# Redesigning a minibinder against acyl carrier protein

A serine flanked by aspartate and leucine marks this site, in the motif where acyl carrier proteins typically bear their phosphopantetheine arm. The target was the acyl carrier protein of Candidatus Staskawiczbacteria, and the starting design was a 69-residue helical minibinder.

Target sequence: MAADSIQERVIAKICEYFGKEREEVTPETRFREDVLADSLDTVEIIMELEEEFGINLSDDVVEKIRTVGQAAEQVAIAVAIASKKTE

Starting binder: MVRLLREGFRIIRSEFPKGSEAYREARRKMSELVKLMFIQYGEDVSEEAFELFLRLLRREVRKVKAANQ

The two are predicted to dock like this:
């Protein structure tokens, strides 16, 4: 299970949520400045990612996420932690 | 502020399917409440402000449920 595949799924979800083409979104894309997401949008998409991957991100982590790549990184970390606990 | 938003979305998601008209209406009402809370209390969300937000949001959710029966 590669972090790249998690990142791709996260990007796809973000594209679907904001109506963006895959080419418009990179790990460096900023939610507020580049996508013009407000705070509700950002929190809502993160909660959808939590549901898709079966994870929970703390409020402190969510507050620090500014870019698509940061969201994907936190999802990958949380997925890795969850898989180790189920063993 | 993230805590308040996450709890608000948890309430809306528990009552209405994502993508439904009711969900969109409840989300709009929550957005307006968040703006009012920010004006009244700023970004420092006290327990009192948080509890008031939840009470008001639940009231708006009840109205949306009644309107969509």
């Amino acid at each position: 299970m590669a972090a790249d595949s998690i990142q791709e799924r996260v990007i796809a979800k973000i594209c679907e949520y904001f109506g963006k083409e895959r080419e418009e979104v990179t790990p460096e894309t900023r939610f507020r400045e580049d996508v013009l997401a407000d705070s509700l949008d950002t929190v809502e998409i993160i909660m959808e990612l939590e549901e898709e991957f079966g994870i929970n991100l703390s409020d402190d982590v969510v507050e620090k996420i500014r870019t698509v790549g940061q969201a994907a990184e936190q999802v990958a970390i949380a997925v890795a932690i969850a898989s180790k606990k189920t063993e | 502020m993230v805590r308040l938003l996450r709890e608000g979305f948890r309430i809306i998601r528990s009552e209405f399917p994502k993508g439904s008209e009711a969900y969109r209406e409840a989300r709009r009402k929550m957005s307006e409440l968040v703006k009012l809370m920010f004006i009244q209390y700023g970004e420092d969300v006290s327990e009192e402000a948080f509890e008031l937000f939840l009470r008001l949001l639940r009231r708006e959710v009840r109205k949306v449920k009644a309107a969509n029966q």

Every structure and every effect on binding described here was computed, not measured.

The serine, S39, began a target helix on which hydrophobic L40, V43 and M47 lay among acidic D41, E44, E48, E50 and E51. The binder met this surface with its first two helices and the loop between them. Each trial introduced mutations into the template, meaning the best binder so far, and was judged against it.

## Trial 1: R13W + R27F + S31K

The R13W + R27F + S31K variant looked like a worse binder than the template in the prediction. In binder helix 1, R13 had touched the target's M47 and formed a salt bridge with E51, whereas tryptophan lay against M47, E48 and E51. In helix 2, F27 kept contact with the target's L40 but gave up arginine's salt bridges to D41 and E44. K31 added a bridge to the target's D38, which perhaps did not repay the lost charge pairing. The starting design remained the template.

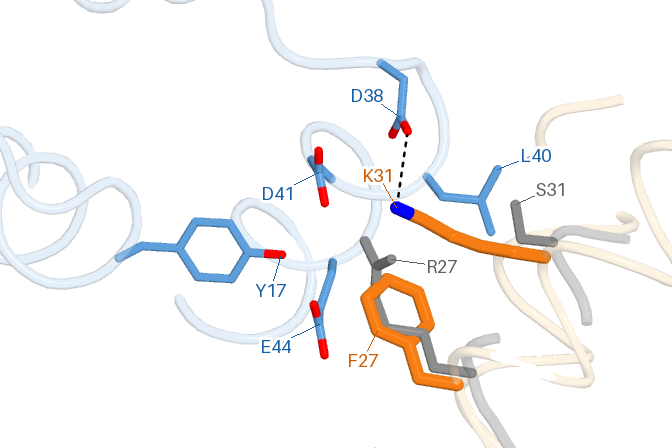
R27F and S31K near the target's D38, L40, D41 and E44, with old side chains in gray, new ones in orange and target residues in blue. Dashes in these pictures mark polar contacts in a single prediction; some don't hold up in repeat predictions, and the text doesn't count them.

## Trial 2: R13F + Y23F + M30E

With R13F + Y23F + M30E, the binder was predicted to grip the target far worse. It could not be placed reliably, so only the old contacts offered clues. R13F removed the salt bridge to the target's E51, and Y23F, in helix 2, removed the hydroxyl that had hydrogen-bonded to E44. M30E put a negative charge where methionine had covered the target's L40, plausibly a poor fit for a greasy spot in an acidic surface.

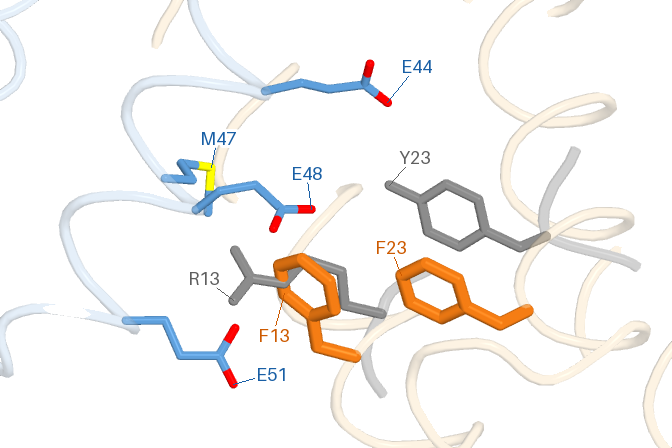
R13F and Y23F, shown with the target's E44, M47, E48 and E51.

## Trial 3: V2I + R6Q + S31T

Once it carried V2I + R6Q + S31T, the binder was modelled to bind much less readily. No trustworthy arrangement of the complex emerged. Binder V2 had rested against the target's D59, V62 and E63, while S31 had only grazed L40. The least conservative change was at R6 in helix 1, which had touched the target's M47, paired with E50 and D59, and hydrogen-bonded to the backbone of L57. Neutral glutamine cannot form salt bridges, making it the likeliest cause.

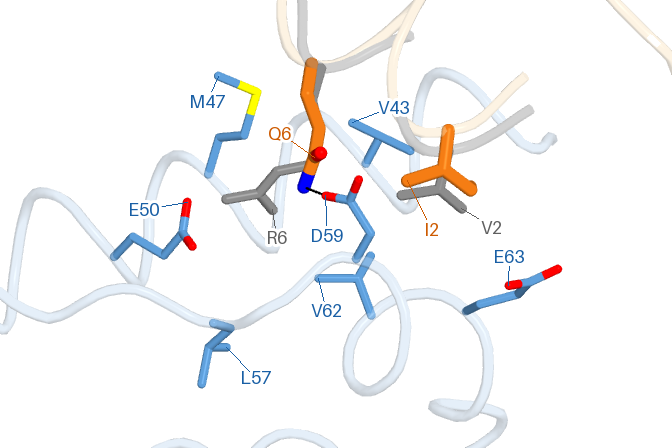
R6Q and V2I beside target residues including E50, L57, D59, V62 and E63.

## Trial 4: F9L + R13W + K18R

The computed verdict on F9L + R13W + K18R was that it probably made a better binder. In helix 1, the smaller L9 retained phenylalanine's contacts with the target's L40, V43, E44 and M47. W13 gave up the salt bridge to E51 but lay across E44, M47 and E48 and hydrogen-bonded to E44. In the loop, R18 maintained the bridge to E51 that lysine had made.

Tryptophan offers both a broad ring and a hydrogen-bond donor, which may suit a methionine bordered by glutamates. However, R13W had also appeared in unsuccessful trial 1, without that hydrogen bond, so the credit belonged to the combination. This variant became the template.

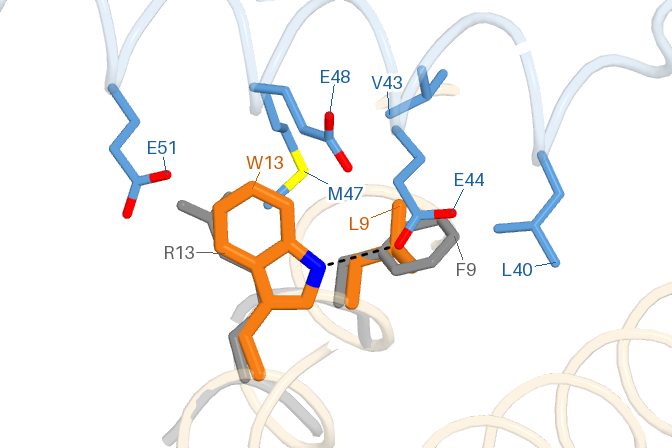
F9L and R13W with the target's L40, V43, E44, M47, E48 and E51.

## Trial 5: L5M + R27F + S31K

L5M + R27F + S31K was expected to leave affinity about the same. In helix 1, M5 touched the target's S39, L40 and V43, just as leucine had. F27 lay against L40 and E44 but lost arginine's salt bridges to D41 and E44, along with a hydrogen bond to the target's Y17. K31 paired with D38 and D41, while binder W13 lost hold of E44. Gains and losses may have cancelled, and the template was kept.

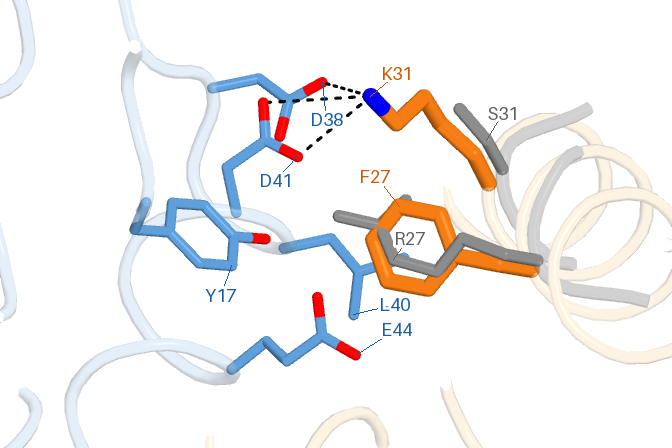
R27F and S31K with the target's Y17, D38, L40, D41 and E44.

## Trial 6: R27F + M30F + S31K

In the model, the R27F + M30F + S31K variant looked like a far worse binder than the template. F27 and K31 made much the same contacts as in trial 5, and W13 again lost its hydrogen bond to the target's E44. The designs differed only in having M30F instead of L5M, which cast suspicion on position 30. F30 still touched the target's L40, but a rigid ring may fit there less comfortably than flexible methionine.

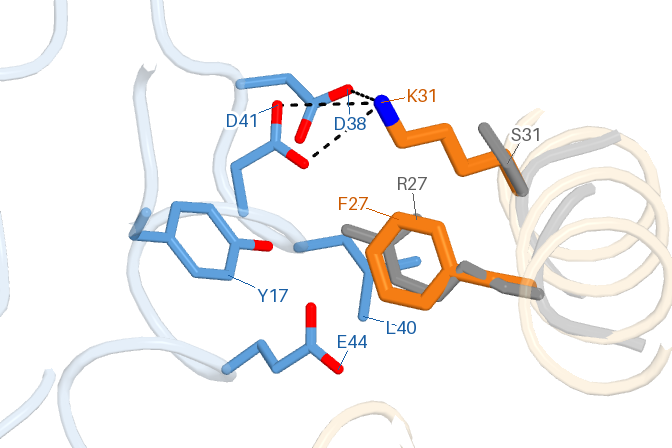
R27F and S31K beside the target's D38, L40, D41 and E44, with Y17 also drawn.

## Trial 7: L5M + R27F + M30F

With L5M + R27F + M30F, the predicted grip on the target was worse. M5 and F30 touched the same target residues as their predecessors. F27 lay against L40, D41 and E44, without arginine's polar bonds. Unlike trial 5, this design had no K31 to supply replacement salt bridges, and it carried F30. Either difference could have mattered.

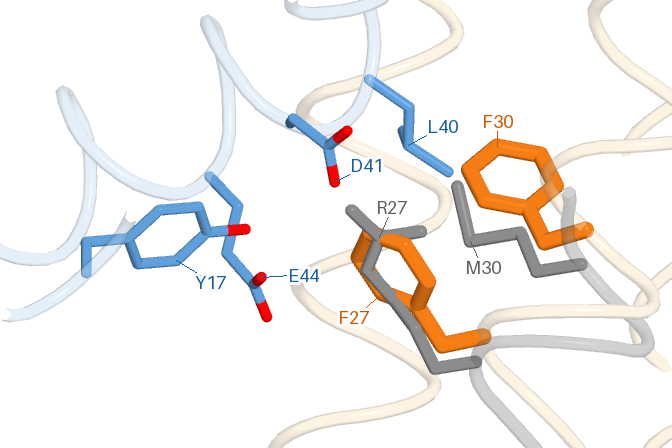
R27F and M30F around the target's Y17, L40, D41 and E44.

## Trial 8: W13F + R18M + Y23H

After W13F + R18M + Y23H, the binder was predicted to engage the target much less readily. F13 still touched the target's E44 and M47, but it lost E48 and had no donor for the hydrogen bond to E44. M18 rested against E44 and E48 instead of pairing with E51, while H23 preserved tyrosine's hydrogen bond to E44. Binder R6 and R27 gained contact with V43 and E44, respectively. The result suggested that nonpolar contact was a poor substitute for polar bonds to these glutamates.

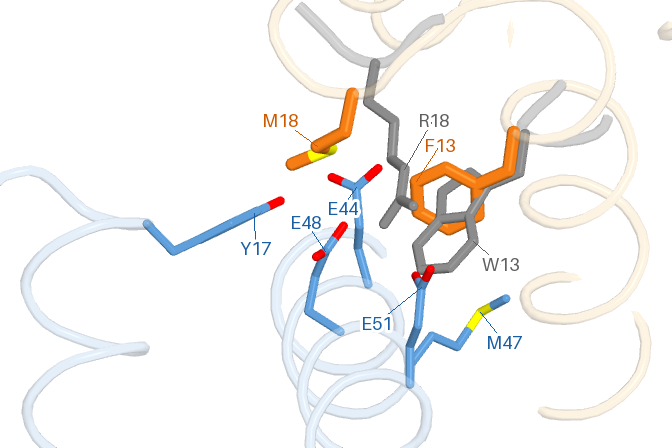
W13F and R18M with the target's Y17, E44, M47, E48 and E51.

## Trial 9: R3K + R6Q + R18W

R3K + R6Q + R18W probably made a far worse binder, according to the calculation. Its position on the target was too uncertain to interpret. R3, in helix 1, had only brushed the target's D59, but R6 had paired with E50 and D59, and R18 with E51. Neutralizing both of those arginines plausibly removed important anchors. Both designs containing R6Q had failed to settle on the target, although neither tested it alone.

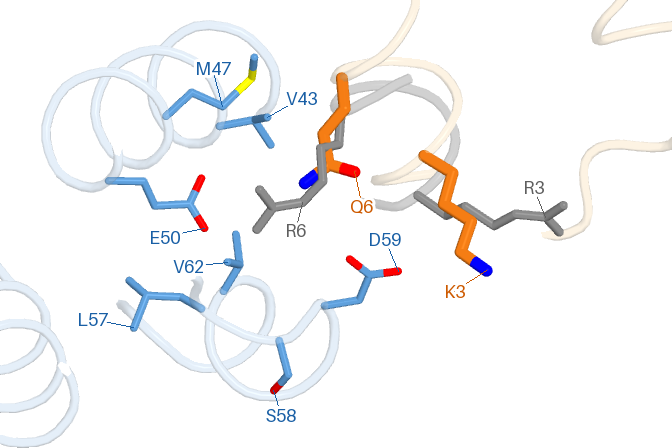
R6Q and R3K near target residues including E50, L57, S58 and D59.

## Trial 10: R6F + R10K + S31D

R6F + R10K + S31D was expected to lower affinity. F6 found hydrophobic company in the target's V43, I46, M47 and V62 and also touched D59, but it lost arginine's salt bridges and the hydrogen bond to the L57 backbone. Binder K10 and D31 remained marginal to the interface, near M47 and L40 respectively. The ring's added contact may explain why the loss was milder than in the R6Q designs, though it apparently could not replace arginine's polar network.

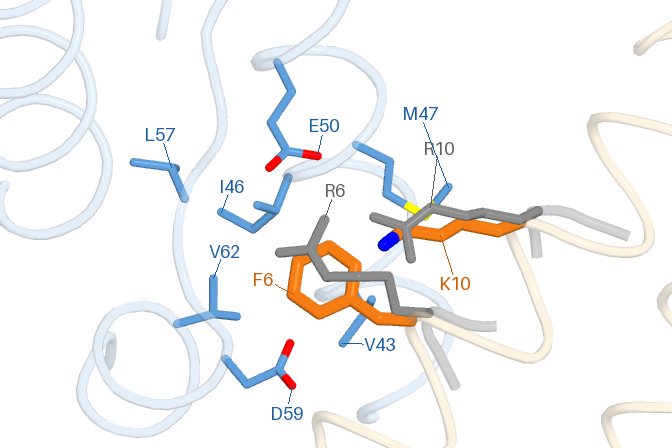
R6F and R10K with the target's V43, I46, M47, E50, L57, D59 and V62.

## Trial 11: R27F + F38A + A49V

The R27F + F38A + A49V variant looked like a better binder than the template when modelled. F27 lay against the target's L40 and E44, giving up the salt bridges to D41 and E44 and the hydrogen bond to Y17. Binder positions 38, in helix 2, and 49, in helix 3, had no lasting contact with the target before or after.

The contacts did not explain the gain. Earlier designs with R27F had been neutral or worse, so its benefit may have depended on its companions, or the other mutations may have adjusted the binder's own fold. All three were carried into the new template.

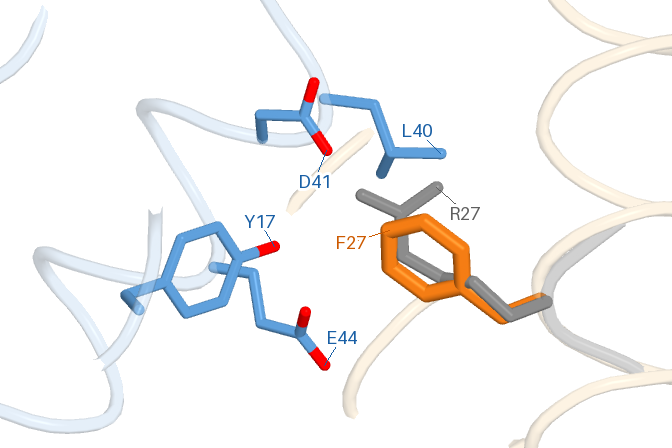
R27F with the target's Y17, L40, D41 and E44.

## Trial 12: L5M + M30F + S31K

With L5M + M30F + S31K, the binder's computed grip was far worse. M5 retained the target's S39, L40 and V43, F30 retained L40, and K31 gained salt bridges to D38 and D41. These contacts gave no reason for the drop. As in trial 6, F27, F30 and K31 together fared badly, perhaps because they crowded the target's L40.

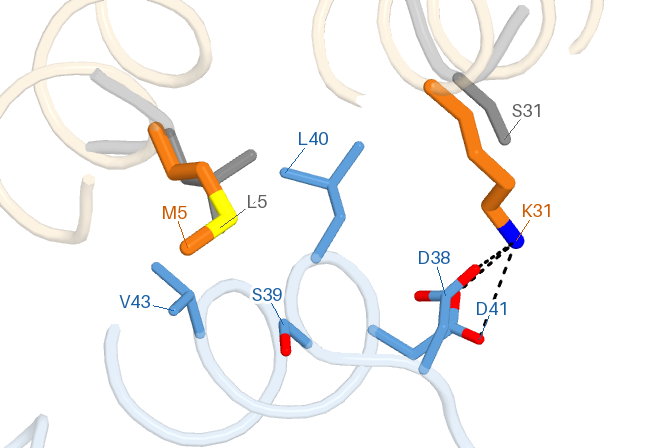
L5M and S31K with the target's D38, S39, L40, D41 and V43.

## Trial 13: M30F + M37A + D44N

Carrying M30F + M37A + D44N, the binder was predicted to bind less readily. Neither binder position 37, in helix 2, nor 44, in the following loop, made steady contact with the target. F30 stayed against the target's L40, but binder W13 lost both its hydrogen bond and its contact with the target's E44. That distant loss hinted at a small shift in how the binder sat.

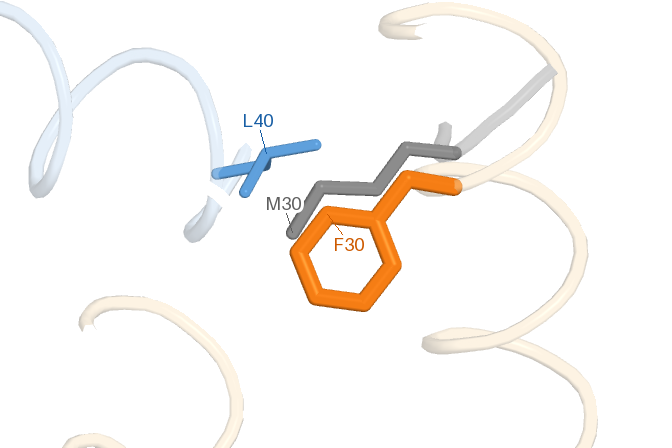
M30F beside the target's L40.

## Trial 14: L5M + A22P + M30F

By the prediction, L5M + A22P + M30F probably made a worse binder. M5 and F30 kept their target partners, and P22, in helix 2, stayed clear of the interface. Binder F27 gained contact with the target's D41, but W13 again let go of E44. Every design with M30F had now fallen short of its template, a consistent pattern even without a single-mutation test.

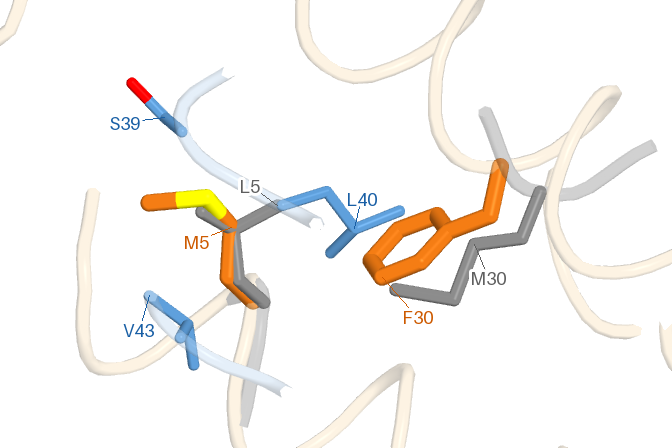
L5M and M30F with the target's S39, L40 and V43.

## Trial 15: L5S + L9H + Y23R

L5S + L9H + Y23R was expected to lower affinity sharply. The model could not settle on a bound position. Binder L5 and L9 had together covered the target's L40, V43 and M47, and polar replacements probably weakened this hydrophobic centre. Y23R also replaced a hydrogen-bond partner of the target's E44, with an effect that could not be separated from the others.

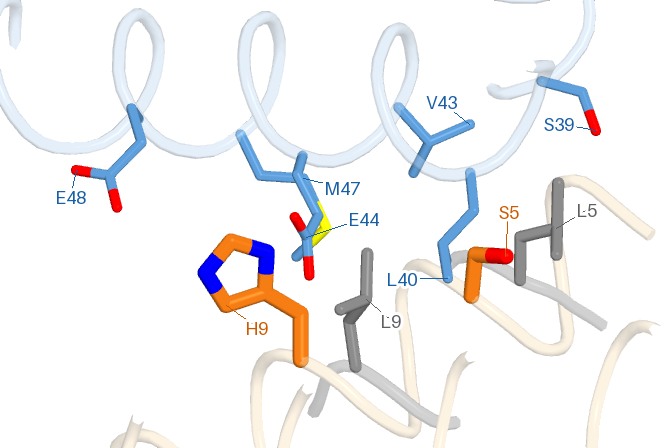
L9H and L5S with the target's S39, L40, V43, E44, M47 and E48.

## Trial 16: W13R + R18K + F27R

The W13R + R18K + F27R variant looked, in the prediction, like a far worse binder than the template. These reversions restored the starting residues and brought many salt bridges: R13 to the target's E48, K18 to E48 and E51, and R27 to D41 and E44. R27 also regained its hydrogen bond to Y17, while tryptophan's contacts with E44 disappeared. Exposed charge pairs must compete with water, and here they may have been worth less than the aromatic surfaces they replaced.

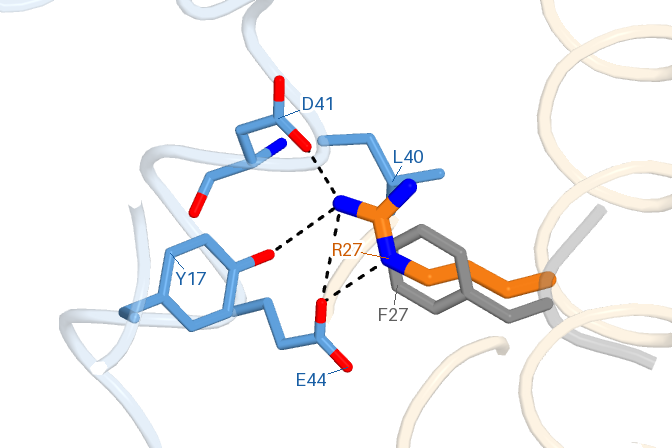
F27R with the target's Y17, L40, D41 and E44.

## The resulting design

The best design overall came from trial 11 and carried F9L + R13W + K18R + R27F + F38A + A49V. It was predicted to bind far better than the starting design, with a confidently modelled interface.

Final binder: MVRLLREGLRIIWSEFPRGSEAYREAFRKMSELVKLMAIQYGEDVSEEVFELFLRLLRREVRKVKAANQ

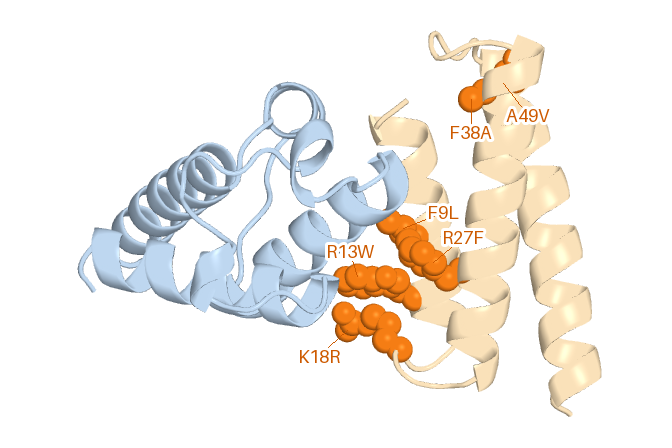
The whole final complex, with the target in pale blue, the binder in pale orange and side chains that differ from the start as orange spheres.

## What this target wants from a binder

The predictions favored a hydrophobic centre with well-placed polar partners around it. Binder L5 and L9 covered the target's L40, V43 and M47 between them, M30 rested on L40, and V2 reached V62. W13 combined broad contact over M47 with a hydrogen bond to E44, which also accepted one from binder Y23. F27 suited L40 and E44 in the best design, though its value depended on context.

At the acidic rim, the predictions favored arginine at binder position 6, for the target's E50, D59 and L57 backbone, and a positive residue at 18, for E51. They disfavored designs that neutralized those positions, made 5 and 9 polar, or put phenylalanine or glutamate at 30. Extra salt bridges, whether from K31 or from the restored arginines, did not by themselves signal better predicted binding. Because mutations were always tested in groups, these preferences remained inferences.